# Antibody substitutions at the loop surface of a ferredoxin

The antibody Fv covered a surface made almost entirely of loops on the 3-phenylpropionate/trans-cinnamate dioxygenase ferredoxin subunit from Chloroflexota.

Target sequence: MTEFIKAADLSDIREGKLYPVDIDGEPVCLTKIDGTIYAFSDNCTHISGPLNRGELDGCVITCPLHGARFDITNGKVLRGPARYDLITFPVKIEENSVLVGLPDDE

Starting Fv: VH: EVQLVQSGAEVKKPGSSVKVSCKASGGTSNKYSISWVRQAPGQGLEWMGGIVPNLDMTNYAQKFQGRVTITADESTSTAYMELSSLRSEDTAVYYCAREDFDPDDIMIWGQGTLVTVSS VL: NFMLTQPHSVSESPGKTVTISCTRSSGNISIKMVYWYQQRPGSAPTTVIYRDDERPSGVPDRFSGSIDSSSNSASLTISGLKTEDEADYYCQSYGNDVLALVFGGGTKLTVL

Backbone model:
């Protein structure tokens, strides 16, 4: 069962900006692209580089340490040195609340 | 080829502070990390904290939060770790370790600094 | 908040192969890279494997690293074992905070 936890107020999330949040010890980065809210792990899968400090170009996030690149819509690694896909999280919008789904059980 | 040289061994009394230096030579990048790791006698490696100067980022292990300060002086290529309120349990070899973000993420270790805390 | 568990010690004869395991207690081993360090008595650690399975220049190709997702573990394998390989070996990965290194407990390798 995926547990959805409030991560932010929707009104605080601006187009193309990166918003790091900690959700039960999970470092999550939020952004809005063309009105859609995306949630992905703030940890680059290379050595945990802080993706919120990197560059977002469309739906491509570039890690500020070694320049690994990921597609934030599906987590797919696009350029090394990272070799593992980025964890992404489902998002629900309830009124002015952005809820992020974390794996709970199974 | 990057080399790290640390300051010499120190003997300290409980309640005092120690500041260990870590000077890099041969490195050319301004994009790097410095981690501080200690090893008590007969024990394993324990992370204390680290710094990424070009991102103005410093992180500390929760165990050392409030007692450790990590800084870097890029003009001298030297990083520092200061540990305050020393106790006998702080007796250890203190290592700095550096990774330049370009080209490889291979960690290079300093020679270690023995800090002995004795009454 | 995870641990990396290594066997306390391993031993083997010269010319043989040893494998040192490194098991992650929670979360997927494949969400961060794993590194391996060799530490001889009285010396600083040196990197023998980086990025799960790559060797720094100067490290013999008889050292290899691997990841086993099914057992949630990393392994260091040393083939053609030599007496100079006698050392402590540590695996290391990354926690959730930036630069938060997580070390295994270390494995003492004895070459008989």

Target N43 to P50 formed the middle of the site, flanked by P64 to H66 and P81 to Y84, with G25, P27 and R53 at the edges. Binder residues are marked HC (heavy chain) or LC (light chain) and numbered sequentially along each chain. All structures and outcomes here were computed, not measured.

## Round 1: D to L at HC position 102

With D to L at HC position 102, the binder was predicted to bind less avidly. This CDR-H3 aspartate had no steady target contact, and the variant could not be placed reliably, so the contacts did not explain the loss.

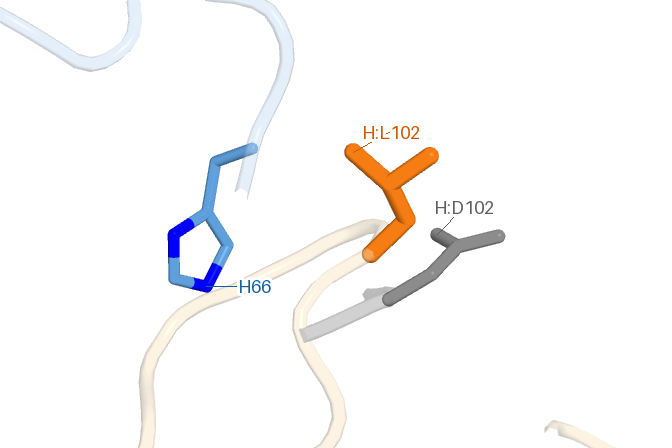
D to L at HC position 102 near target H66, with the old side chain gray, the new one orange and the target blue. In every panel, a dashed line is a polar contact in that particular model; the text goes by what most predictions agree on, which may be fewer bonds.

## Round 2: D to L at HC position 102, D to N at LC position 97

Pairing that leucine with D to N at LC position 97 stabilized the modelled complex, and both were carried into the current lead. HC L102 grazed target L65. In CDR-L3, LC N97 brushed target N43 as well as S48, which the aspartate had touched. Elsewhere, LC D52 gained a salt bridge to target R83. Since the leucine alone had lost ground, removing the charge at LC 97 probably made the difference.

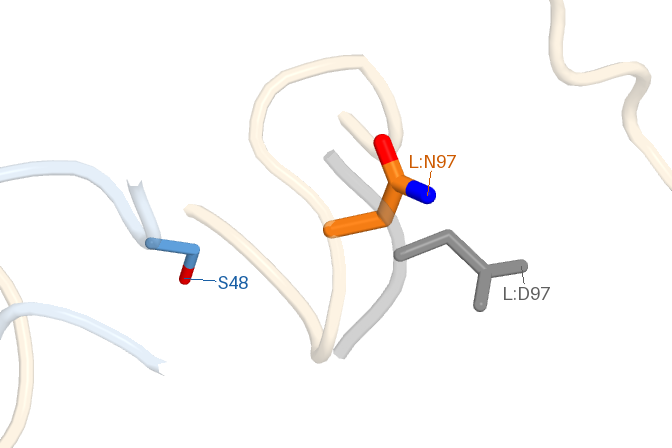
D to N at LC position 97, with target S48.

## Round 3: L to I at HC position 55, M to Y at LC position 33

Against the current lead, the variant with HC I55 and LC Y33 had a far looser predicted hold. HC L55 had rested against target P50. LC M33 had shared a backbone hydrogen bond with target H46 and nestled against H46, A82 and R83. No dependable complex emerged. A rigid ring may fit poorly where flexible methionine lay, but either substitution could have been responsible.

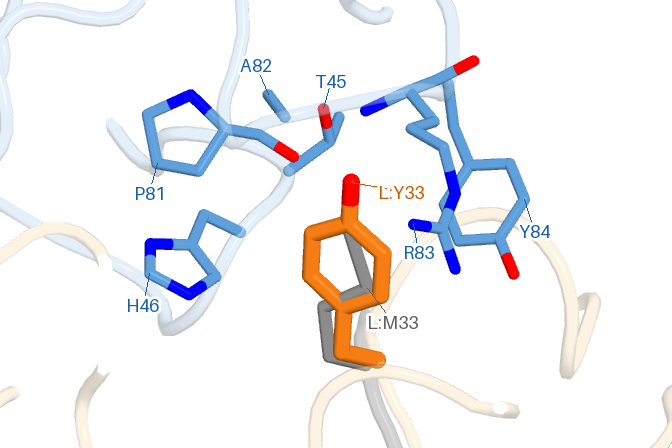
M to Y at LC position 33, overlaid on the earlier pose, with target H46 and P81 to Y84.

## Round 4: K to E at LC position 32

K to E at LC position 32 seemed to hurt predicted binding badly. This CDR-L1 lysine had lain along target N43 and S48, whereas the variant's placement was uncertain. A shorter, negative side chain apparently suited this polar patch poorly.

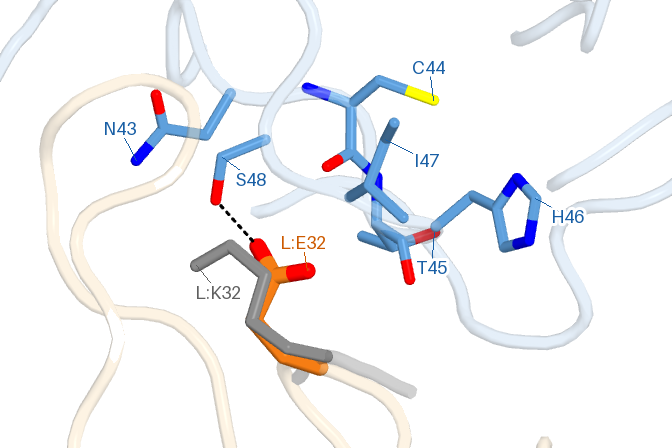
K to E at LC position 32, beside target N43 to S48.

## Round 5: S to G at LC position 30, N to S at LC position 97

With LC G30 and S97, the binder was expected to bind far less avidly. LC S30 had leaned on target Y84, and LC N97 had skimmed target N43 and S48. Both substitutions removed side-chain atoms, and glycine may have loosened CDR-L1, but without a trustworthy model the cause stayed open.

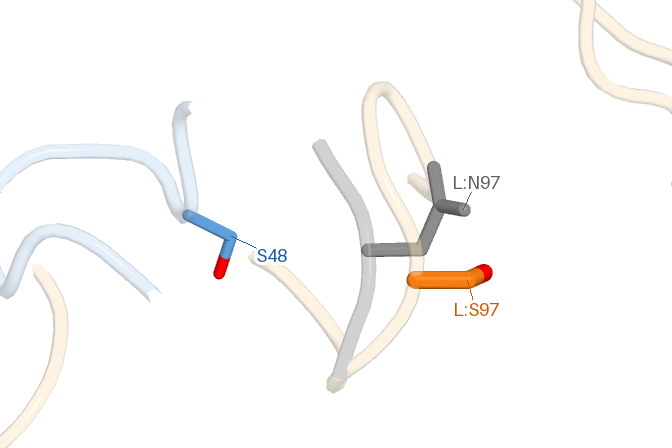
N to S at LC position 97, with target S48.

## Round 6: R to K at LC position 51, Y to M at LC position 94

Introducing LC K51 and M94 greatly destabilized the computed complex. LC R51 had contacted target P81 and made a backbone hydrogen bond to target R83, while LC Y94 had covered target I47. The variant found no convincing orientation. Losing aromatic packing was a plausible cost, though it could not be separated from the lysine's effect.

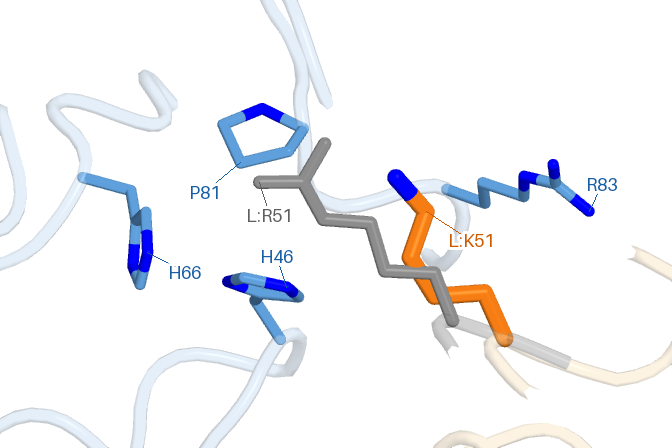
R to K at LC position 51, with target H46, H66, P81 and R83.

## Round 7: N to D at LC position 96

N to D at LC position 96 left the predicted hold far looser than the current lead's. This CDR-L3 asparagine had hydrogen-bonded to the target G25 backbone, sat against P27 and bonded to N43 through its own backbone. The variant could not be positioned with confidence. Aspartate has nearly the same shape but adds a charge and lacks a side-chain donor, which probably mattered beside G25.

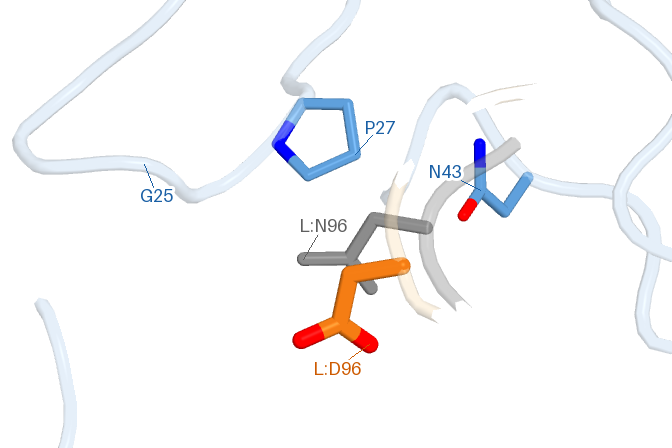
N to D at LC position 96, overlaid on the earlier pose, with target G25, P27 and N43.

## Round 8: R to Q at LC position 51

R to Q at LC position 51 seemed to help predicted binding and joined the current lead. This CDR-L2 residue kept its backbone bond to target R83 but traded contact with P81 for packing and a hydrogen bond with H46. A neutral amide may have suited the histidine while removing positive charge near R83. The gain came despite lost hydrogen bonds from LC Y35 to target H46 and from HC F101 to target H66.

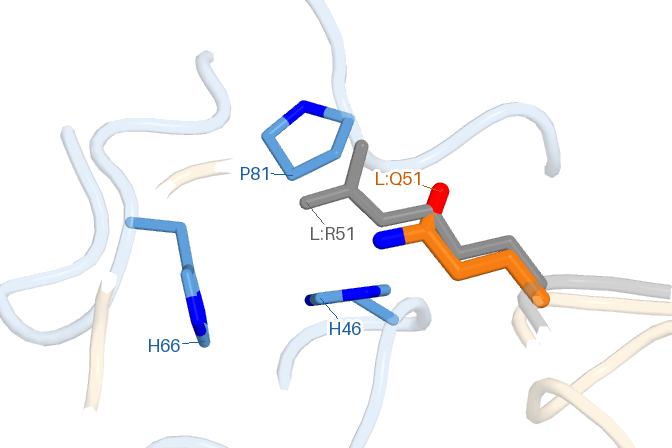
R to Q at LC position 51, with target H46, H66 and P81.

## Round 9: M to Y at LC position 33, N to D at LC position 96

With LC Y33 and D96 together, the binder was predicted to bind far less avidly. The methionine had spanned target H46 and A82 to Y84, and the asparagine had held target G25, P27 and N43. No reliable arrangement replaced these contacts. LC D96 had already been very damaging alone, so this said little about the tyrosine.

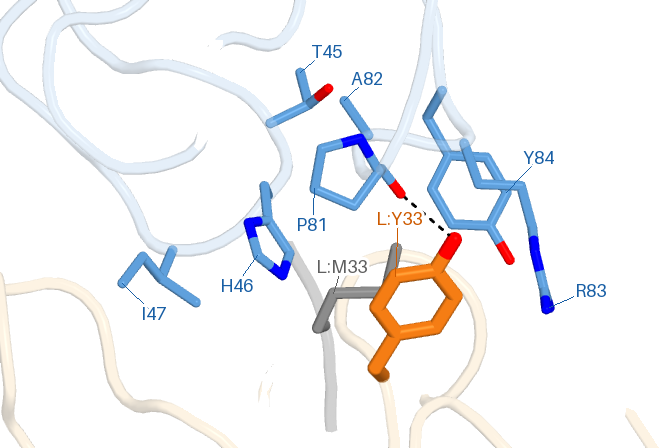
M to Y at LC position 33, with target T45 to I47 and P81 to Y84.

## Round 10: Y to W at LC position 35, D to R at LC position 52

Substituting LC W35 and R52 destabilized the modelled complex. Tryptophan met target I47 as tyrosine had. Arginine retained a hydrogen bond to target Y84 but replaced the salt bridge to R83 with two positive charges close together. Repulsion was the likelier cause, although neither substitution was tested alone.

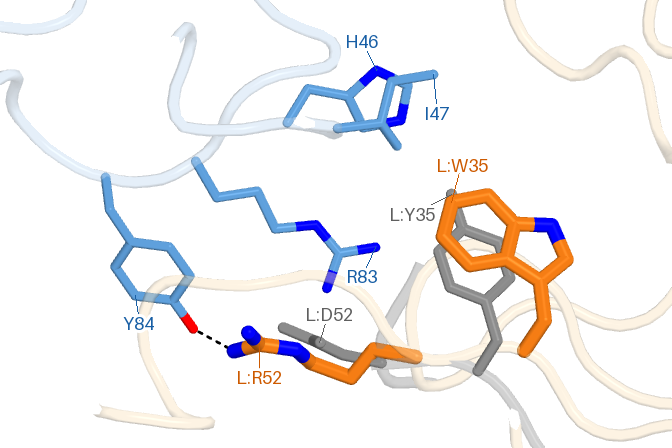
D to R at LC position 52 and Y to W at LC position 35, with target H46, I47, R83 and Y84.

## Round 11: N to D at LC position 96

Compared with the current lead, now carrying LC Q51, N to D at LC position 96 gave a far looser computed hold. The asparagine's contacts with target G25, P27 and N43 again gave way to an unresolved complex, suggesting that the amide mattered in both backgrounds.

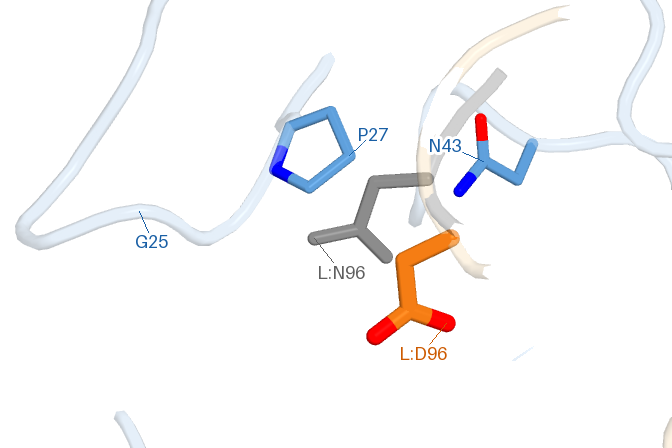
N to D at LC position 96, with target G25, P27 and N43.

## Round 12: S to W at LC position 30

S to W at LC position 30 appeared to hurt in the prediction. Like serine, tryptophan touched target Y84, but LC D52 lost its hydrogen bond to that tyrosine and LC M33 lost contact with target A82 and Y84. The bulky ring probably disturbed its neighbours, outweighing new packing of LC I31 against target T45 and I87.

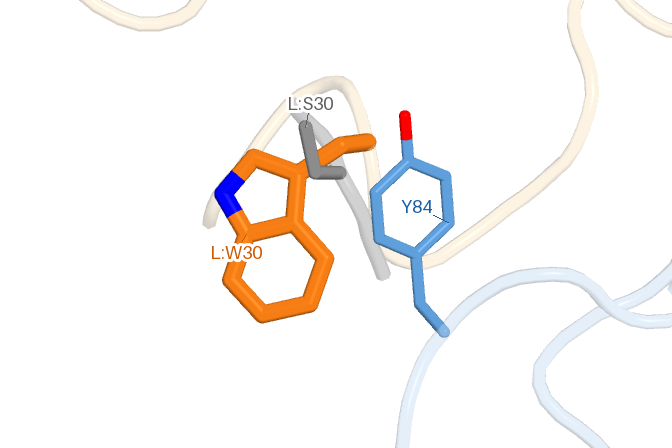
S to W at LC position 30, with target Y84.

## Round 13: N to F at HC position 54

With N to F at HC position 54, the binder was expected to bind more avidly, and this became the current lead. The CDR-H2 asparagine had made no consistent contact, whereas phenylalanine reached target L65. Neighbouring HC L55 also gained packing against target R53. Covering a hydrophobic leucine with an aromatic ring plausibly explained the gain.

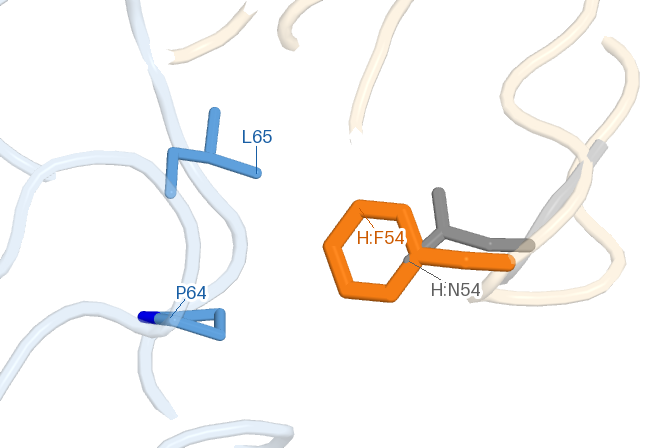
N to F at HC position 54, with target P64 and L65.

## Round 14: N to Y at LC position 97, V to Y at LC position 98

Tyrosines at LC positions 97 and 98 destabilized the predicted complex. LC Y97 exchanged glancing contacts with target N43 and S48 for packing against G25. LC Y98 reached target P27, D42 and P50, hydrogen-bonding to D42, but gave up valine's contacts with I47 and L65 and its backbone bond to S48. LC N96 also lost its hold on target G25 and P27. The new contacts apparently did not repay those displaced.

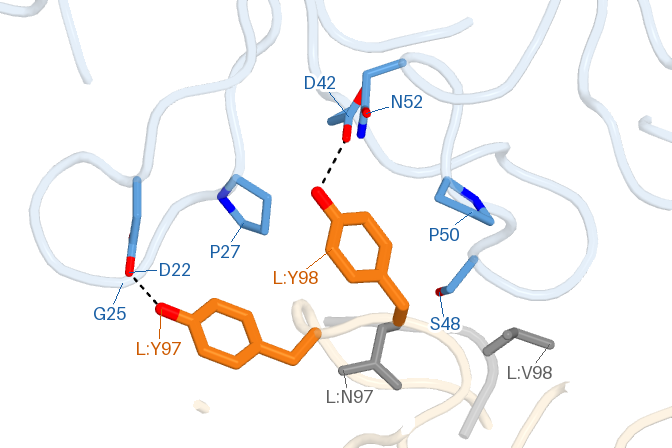
N to Y at LC position 97 and V to Y at LC position 98, with target G25, P27, D42, S48 and P50.

## Round 15: N to F at LC position 96

N to F at LC position 96 loosened the modelled hold relative to the current lead. Phenylalanine preserved the packing against target P27 and the backbone bond to N43, but lost the hydrogen bond to G25. Like aspartate, it lacks a side-chain donor, supporting the inference that this bond mattered.

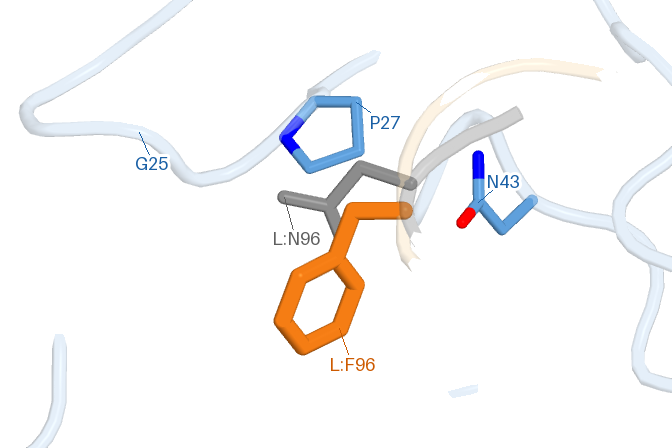
N to F at LC position 96, with target G25, P27 and N43.

## Round 16: E to S at HC position 99

E to S at HC position 99 seemed to hurt predicted binding severely. This CDR-H3 glutamate had hydrogen-bonded to target H66 in the starting design but only grazed I47 and H66 in the current lead. Serine made no steady contact, while HC F101 regained its backbone bond to target H66. These small changes did not explain so large a loss.

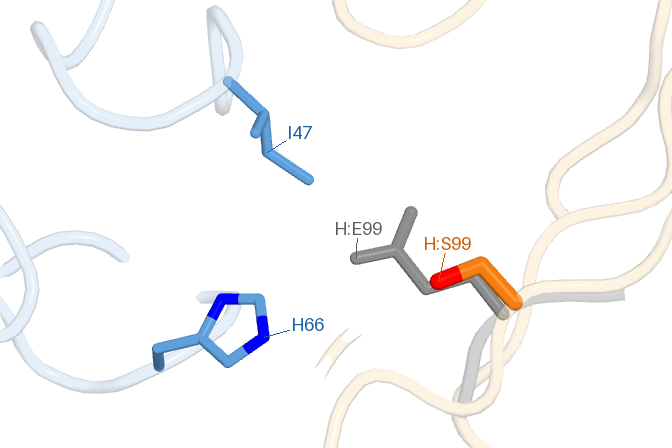
E to S at HC position 99, with target I47 and H66.

## The combined substitutions: HC F54 and L102, LC Q51 and N97

The round 13 design was the best overall, with far better predicted binding than the start.

Final Fv: VH: EVQLVQSGAEVKKPGSSVKVSCKASGGTSNKYSISWVRQAPGQGLEWMGGIVPFLDMTNYAQKFQGRVTITADESTSTAYMELSSLRSEDTAVYYCAREDFLPDDIMIWGQGTLVTVSS VL: NFMLTQPHSVSESPGKTVTISCTRSSGNISIKMVYWYQQRPGSAPTTVIYQDDERPSGVPDRFSGSIDSSSNSASLTISGLKTEDEADYYCQSYGNNVLALVFGGGTKLTVL

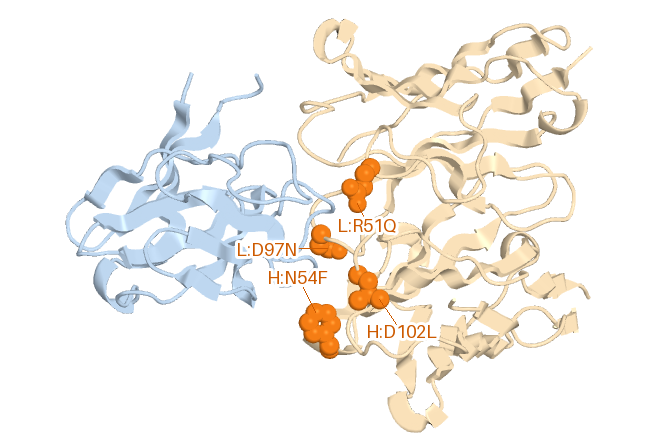
The whole final complex, with the target pale blue, the binder pale orange and side chains that differ from the start as orange spheres.

## What this target wants from a binder

The predictions favored a binder that enclosed target H46 and I47 with LC M33, Y35 and Y94 and a neutral amide at LC 51. They favored hydrophobic cover for target L65 from HC F54, HC F101 and LC V98, and acidic LC D52 and D53 opposite target R83, although several of these residues were never varied alone.

Single substitutions supported asparagine at LC 96 for the target G25 backbone, glutamine over arginine at LC 51, phenylalanine over asparagine at HC 54 and, for unclear reasons, glutamate at HC 99. The predictions disfavored negative charge at LC 32 or 96 and a bulky ring at LC 30. Less certainly, paired substitutions argued for asparagine at LC 97, and against positive charge at LC 52 or tyrosines at LC 97 and 98.